# Reshaping a minibinder for a CheW-like domain

The target is a CheW-like domain-containing protein from *Pseudidiomarina donghaiensis*.

Target sequence: MISVLPFHLAAQQYAVPLEHVLRVVPMLLPTQLPGAPANIAGVVSIHGQILPVIDLAHVFRLPELKVDLWTPMIWLSTSTRELLIPVSSVEEISQAV

Starting minibinder: MNSIFFLYISFLDDDDDYLVIDVYDEKTGKAKRYILYKSDDGEIVVISEDEIDVEEFFKIALN

A model of the two together, with the target as the first chain:
């Protein structure tokens, strides 16, 4: 049994192990400016840290994620590296078997 | 009730340009592995997409 962070990409539900989640942040955080995120670039700067942004909707061939400044991103740490995943929405932490 | 996909994301140890995403579909009981290449400017390209054994997924995800 492990804790997971559930989230959606379009209408499809996913989950990642909570132990890999650092936090959830809005896309506004790296831009510091309204309207700046016109696309999901391959990297962003957050507090002077450069992180890759992984567009999973594209990878999974799902409908294009409509992003704005309020779009949540899951900030993950796996091994010694960190990355961000923009998602449609996040849900409450739950347990998985 | 809709299917839930469990994700496990990792990097290849010898090369930080490659990202591995393992996905388990709870409804069908099948697992897939995506290998992604991250270019120097941060763009992500899907290199491969293959079905993997469910036992391999759980060995990695629970280890």
């Amino acid at each position: 049994m492990i804790s997971v962070l559930p989230f959606h990409l379009a209408a499809q539900q996913y989950a990642v192990p909570l132990e890999h989640v650092l936090r959830v942040v809005p896309m506004l955080l790296p831009t510091q400016l309204p309207g700046a995120p016109a696309n999901i670039a391959g990297v962003v700067s957050i507090h002077g840290q450069i992180l890759p942004v992984i567009d999973l909707a594209h990878v999974f061939r799902l409908p294009e994620l409509k992003v704005d400044l309020w779009t949540p991103m899951i900030w993950l740490s796996t091994s010694t590296r960190e990355l961000l995943i923009p998602v449609s929405s996040v849900e409450e932490i739950s347990q998985a078997v | 009730m809709n299917s839930i996909f469990f994700l496990y994301i990792s990097f290849l140890d010898d090369d930080d340009d490659y990202l591995v995403i393992d996905v388990y579909d709870e409804k069908t009981g099948k697992a897939k592995r995506y290998i992604l290449y991250k270019s120097d400017d941060g763009e992500i390209v899907v290199i491969s997409e293959d079905e993997i054994d469910v036992e391999e997924f759980f060995k990695i995800a629970l280890n």

Nothing here was measured in a lab: all structures and effects on binding are computed predictions.

## Variant 1

The binder receives Leu7Asn, Phe11Met, Leu36Met and Glu43Asp, which together are predicted to weaken binding greatly. The variant cannot be placed reliably on the target, so only the old contacts offer clues. In the starting design, Leu7 extends from the binder's first strand into a hydrophobic patch formed by the target's Phe7, Tyr14, Val16 and Phe60. Burying a polar asparagine there is plausibly costly, though the other replacements may contribute. The starting design remains the parent.

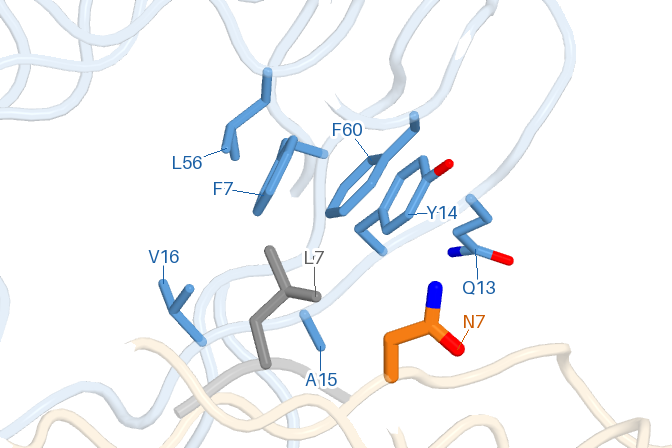
Leu7Asn, laid onto the parent's pose near target Phe7, Tyr14, Val16 and Phe60, with the old side chain gray, the new one orange and target residues blue. Dashes in these pictures mark polar contacts in a single prediction; the discussion ignores those that don't recur across predictions.

## Variant 2

With Phe5Met, Phe11Leu, Leu19Tyr and Glu49Pro, the design comes out behind in the prediction. Met5 preserves the contacts with target Gln12 and Tyr14, and Tyr19, on the second strand, reaches more of the target than leucine does. However, Leu11 loses target Leu83, and Pro49 gives up a salt bridge to target Arg61. Those losses may outweigh the gains, and the parent stays.

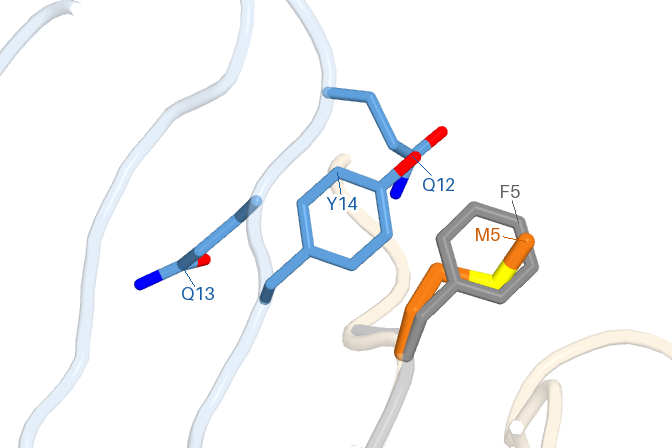
Phe5Met beside target Gln12, Gln13 and Tyr14.

## Variant 3

Combining Phe5Tyr, Leu7Lys, Tyr8His and Leu19Lys is predicted to destabilize the complex severely, and no dependable binding arrangement emerges. Both lysines replace leucines that cover hydrophobic surface: the target's Phe7 patch for position 7, and its Ile54 for position 19. Charges are hard to bury in such places, which could explain the result. The variant is dropped.

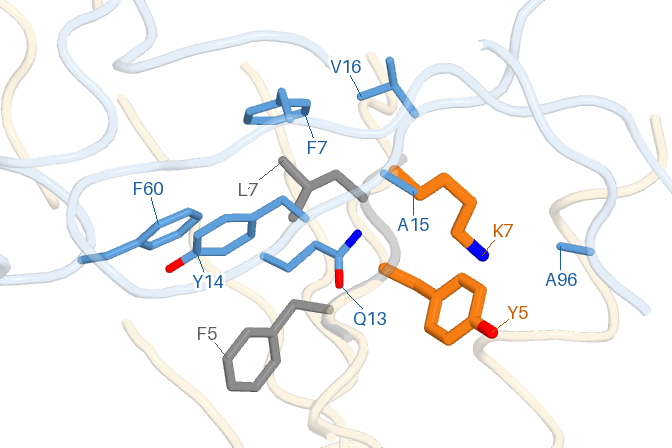
Leu7Lys and Phe5Tyr, laid onto the parent's pose near target Phe7, Tyr14, Val16 and Phe60.

## Variant 4

Asp16Gly and Ile44Phe are predicted to strengthen binding. On the fourth strand, Phe44 keeps isoleucine's contact with target Ile54 and extends to Pro52. Gly16 largely lets go of target Arg81, but the neighboring Asp15 now hydrogen-bonds to it through its backbone. A broader hydrophobic side chain and a more flexible loop could both help, even though binder Leu36 and Lys38 lose contacts. Both replacements enter the new parent.

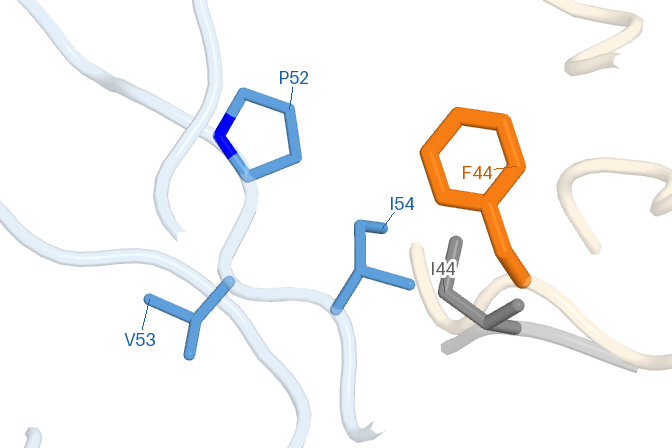
Ile44Phe next to target Pro52, Val53 and Ile54.

## Variant 5

A design carrying Phe6Trp, Leu7Phe, Asp15Glu and Val46Ala is expected to be a much weaker binder. Phe7 reaches the target's Leu56 and Ile85 but loses its Tyr14, while Trp6 trades target Ala15 for Val4. Glu15 retains the backbone bond to target Arg81, and Ala46 is too short to cover target Val59 well. Crowding along the first strand is possible, but the contacts do not clearly explain so large a drop. The parent is kept.

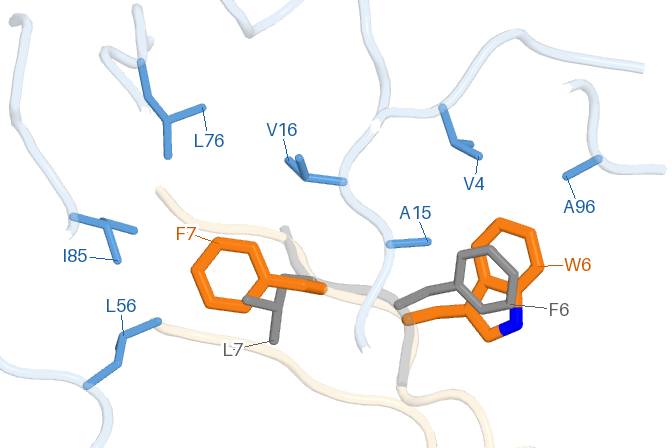
Leu7Phe and Phe6Trp among target Val4, Ala15, Val16, Leu56, Ile85 and Ala96.

## Variant 6

Phe5Lys and Ile9Leu leave predicted binding essentially unchanged. Lys5 still lies against target Gln12 and Tyr14 and keeps the backbone hydrogen bonds to Gln13 and Ala15 that pair the binder's strand with the target's. Those bonds need no particular side chain, and lysine's long hydrocarbon stem may stand in for the ring. Leu9 fits more closely against target Leu76 and Leu83, without a net benefit. Neither replacement is carried forward.

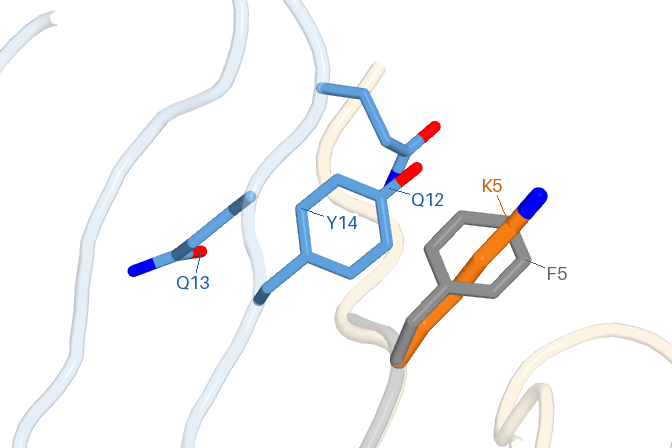
Phe5Lys alongside target Gln12, Gln13 and Tyr14.

## Variant 7

The prediction puts the combination of Ile4Ala, Leu7Glu, Phe11Ile and Asp15Asn far behind. The binder shifts, and Glu7 takes over the backbone bonds to target Gln13 and Ala15 formerly made by Phe5. This suggests that the strand slides by two residues, sparing the carboxylate burial in the hydrophobic patch. Ala4, Ile11 and Asn15 all lose contacts too, so the parent stands.

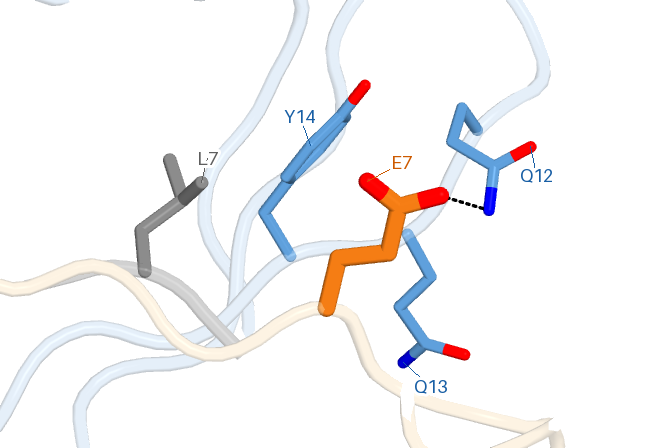
Leu7Glu near target Gln12, Gln13 and Tyr14, with the old binder laid onto the new pose.

## Variant 8

Together, Phe5Ile, Leu7Trp, Asp14Gln and Asp15Tyr are predicted to weaken binding sharply. Trp7 reaches target Leu56 and Leu76 but loses Phe60, and Ile5 lacks the backbone bond to target Gln13. In the loop, Gln14 keeps its backbone bond to target Arg81, whereas Tyr15 does not. As in variant 5, a large ring at position 7 may disturb the fit. The variant is set aside.

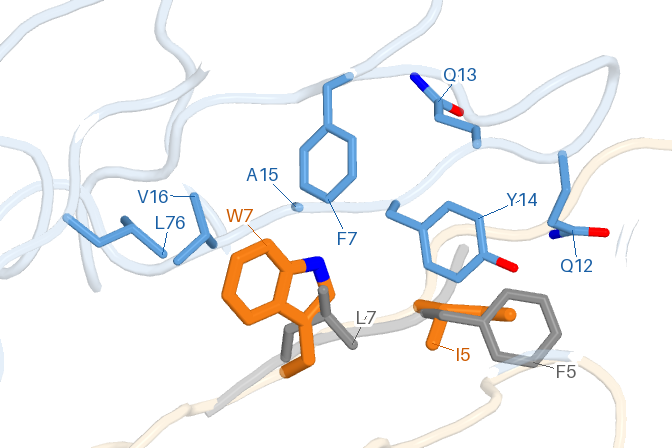
Leu7Trp and Phe5Ile near target Phe7, Gln13, Tyr14, Val16 and Leu76.

## Variant 9

Asp15Asn and Glu49Arg make little difference to the predicted stability of the complex. Asn15 preserves the backbone bond to target Arg81. Arg49 replaces the salt bridge to target Arg61 with a close approach of like charges, but it also rests against that residue and hydrogen-bonds to the backbone of target Val59. These effects may cancel, and the salt bridge appears dispensable. The parent is unchanged.

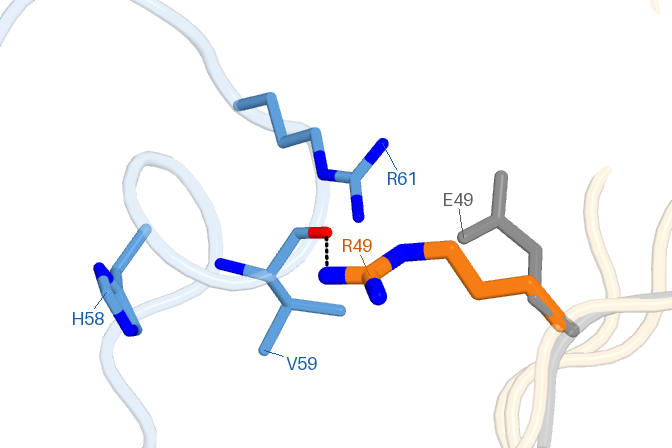
Glu49Arg near target His58, Val59 and Arg61.

## Variant 10

Met1Asp, Ile4Met, Leu7Val and Ser10Asp are predicted to stabilize the complex. Where Ser10 only grazes target Thr78, Asp10 hydrogen-bonds to both the side chain and backbone of target Ser79. Met4 adds target Ala15 to its contacts, and Asp1 stays clear of the interface.

Val7, a residue well suited to strands, keeps the target's Tyr14 and Val16 but no longer reaches its Phe7 or Phe60. Meanwhile, binder Ile9, Ile21 and Leu62 gain contacts with target Leu56, Val59 and Ile2, respectively. The smaller side chain may let the binder settle closer, though no replacement can be credited alone. All four pass into the new parent.

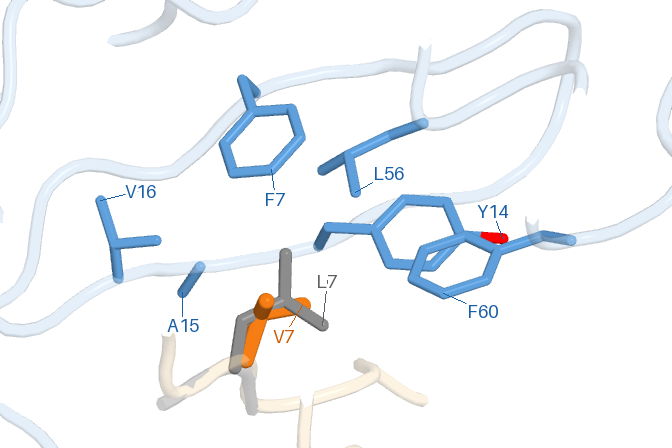
Leu7Val facing target Phe7, Tyr14, Val16 and Phe60.

## Variant 11

Introducing Asp15Val, Leu19Phe, Leu36Phe and Val46Ile is predicted to destabilize the complex considerably. Phe36, on the third strand, gains contact with target Val59, but Ile46 loses it and Phe19 leaves target Ile54. Val15 forfeits the bond to target Arg81, and the binder's Val7 pulls away from target Tyr14 and Val16. The added bulk may prop the surfaces apart. The parent is retained.

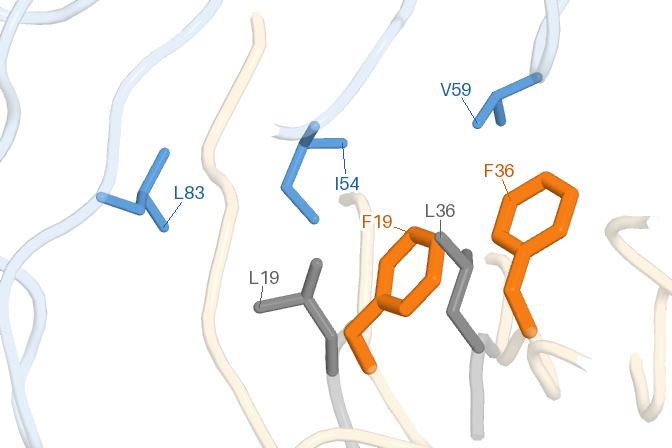
Leu19Phe and Leu36Phe near target Ile54, Val59 and Leu83.

## Variant 12

Val7Leu, Asp10Lys, Phe11Trp and Leu36Val yield what is expected to be a far weaker binder. Leu7 recovers the target's Phe7 and Phe60, Trp11 reaches its Pro52, and Val36 remains marginal. But Lys10 loses both side-chain and backbone partners on target Ser79, while binder Ile9 and Ile21 leave target Leu56 and Leu19 leaves target Ile54. Leucine is workable in earlier parents, so the lost hydrogen bonds and altered packing together seem a likelier explanation than Leu7 alone. Nothing is carried forward.

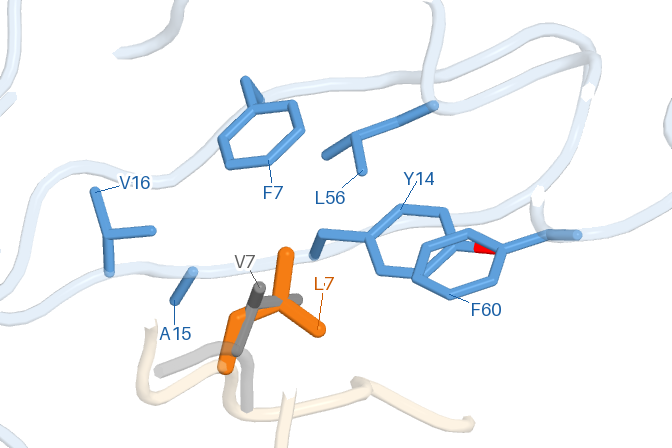
Val7Leu amid target Phe7, Tyr14, Val16 and Phe60.

## Variant 13

The variant with Val7Ser, Tyr8Glu, Leu19Ile and Phe44Trp falls well behind in the prediction. Ile19 and Trp44 both maintain contact with target Ile54, but the first strand moves: Ser7 leaves the hydrophobic patch, Glu8 loses target His20, and Met4 now pairs with the backbone of target Ala15. The shift suggests again that nonpolar character at position 7 helps hold the strand in register. The parent stays.

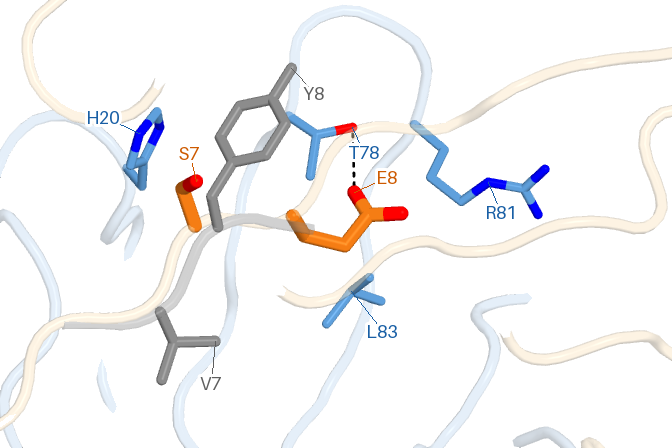
Val7Ser and Tyr8Glu with target His20, Thr78, Arg81 and Leu83, the old binder laid onto the new pose.

## Variant 14

Two conservative replacements, Ile9Leu and Leu36Val, are predicted to weaken binding. Val36 gains contact with target Val59, but Leu9 keeps only Ile85 of isoleucine's two target partners, losing Leu56. Binder Val7 also loses target Val16, and Asp15 its bond to target Arg81. Ile9Leu is part of a neutral pair in variant 6, so any cost may depend on the contact with Leu56 that this parent has since acquired. Both replacements are discarded.

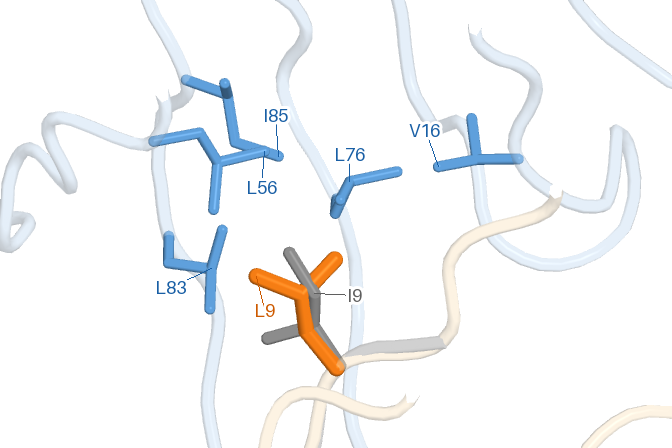
Ile9Leu among target Val16, Leu56, Leu76, Leu83 and Ile85.

## Variant 15

Predicted binding weakens greatly with Tyr8Ile, Phe11Leu, Gly16His and Phe44Gly. Ile8 exchanges target His20 for Pro17. Leu11 gains a backbone bond to target Thr80 but loses Thr78 and Leu83, and Gly44 has no side chain to cover target Ile54. His16 makes no lasting contact, and the backbone bonds from Asp14 and Asp15 to target Arg81 disappear. Both lost hydrophobic cover and a rearranged loop probably contribute. The parent is kept.

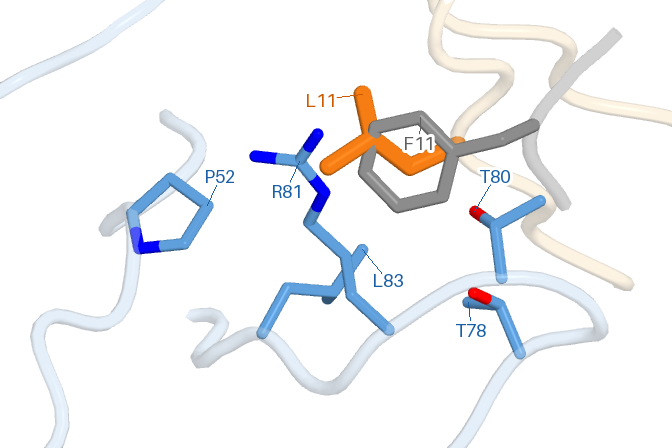
Phe11Leu near target Thr78, Thr80, Arg81 and Leu83.

## Variant 16

Phe6Leu, Leu36Ile, Ala61His and Leu62Tyr are expected to give a weaker binder. Phe6 spans target Val4, Ala15 and Ala96, which the smaller leucine only brushes. Ile36 gains target Val59, while in the binder's helix Tyr62 keeps target Ile2 and His61 finds no steady partner. The looser fit at position 6 is a plausible cause, along with contacts lost by binder Val7 and Asp15. The variant is not adopted.

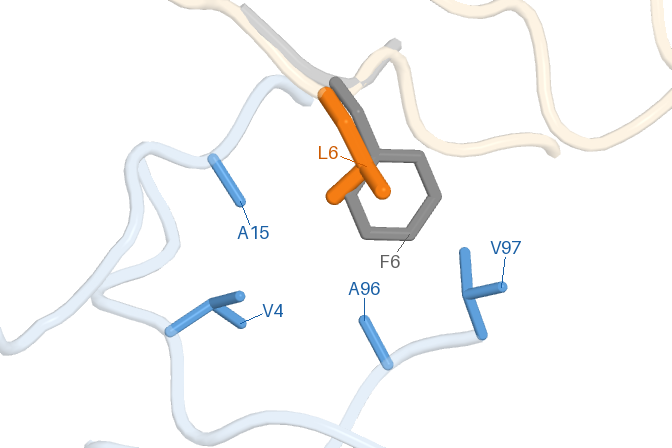
Phe6Leu against target Val4, Ala15, Ala96 and Val97.

## Variant 17

With Phe5Lys, Phe44His, Ala61Val and Leu62Phe, the prediction is about level with the parent. Lys5 loses target Gln12 but preserves the strand pairing and the contact with target Tyr14. His44 still covers target Ile54, Val61 stays peripheral, and Phe62 adds target Val97 to Ile2. These positions seem tolerant as long as their main contacts survive. The parent remains in place.

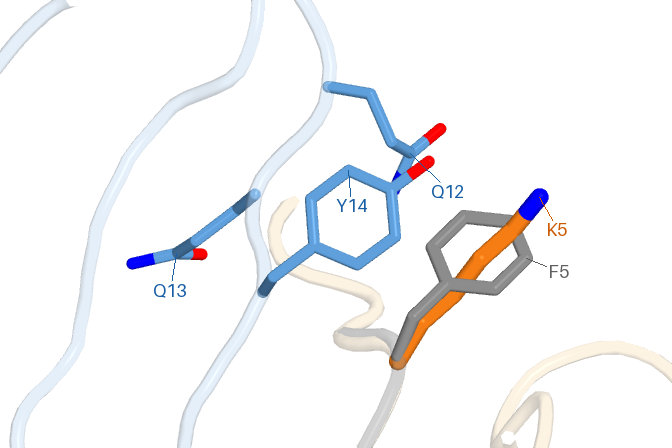
Phe5Lys next to target Gln12, Gln13 and Tyr14.

## What the target wants from a binder

The best design is variant 10, which carries Met1Asp, Ile4Met, Leu7Val, Ser10Asp, Asp16Gly and Ile44Phe and is predicted to bind much more strongly than the starting design.

Final sequence: DNSMFFVYIDFLDDDGDYLVIDVYDEKTGKAKRYILYKSDDGEFVVISEDEIDVEEFFKIALN

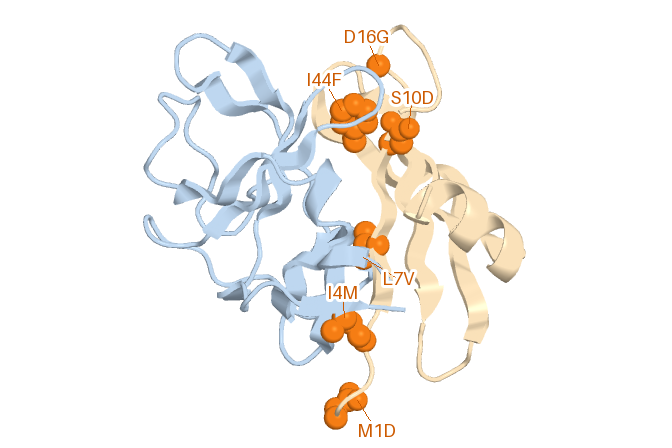
The final complex, with the target pale blue, the binder pale orange and side chains that differ from the start as orange spheres.

The predictions favor a first strand that pairs with target Gln13 and Ala15 through the backbone of binder positions 5 and 7. Position 5 accepts phenylalanine or lysine, but position 7 appears to need a modest aliphatic side chain, valine or leucine. Every variant with a polar, charged or aromatic residue there falls far behind, though always alongside other replacements.

Along the same strand, the favored design has Phe6 over target Val4, Ala15 and Ala96, Tyr8 beside His20, Ile9 against Leu56 and Ile85, and Phe11 across Thr78, Arg81 and Leu83. Asp10 supplies hydrogen bonds to target Ser79, and the following loop, with glycine at position 16, presents its backbone to target Arg81.

On the other strands, the predictions favor Leu19 and a ring at position 44 to cover target Ile54, with Ile21, Val23, Tyr34 and Val46 meeting the target's Val59 and Phe60 patch. The salt bridge at position 49 looks optional. They argue against burying charge in the hydrophobic patches, stripping away the side chains that cover them, or adding bulk where the surfaces already fit.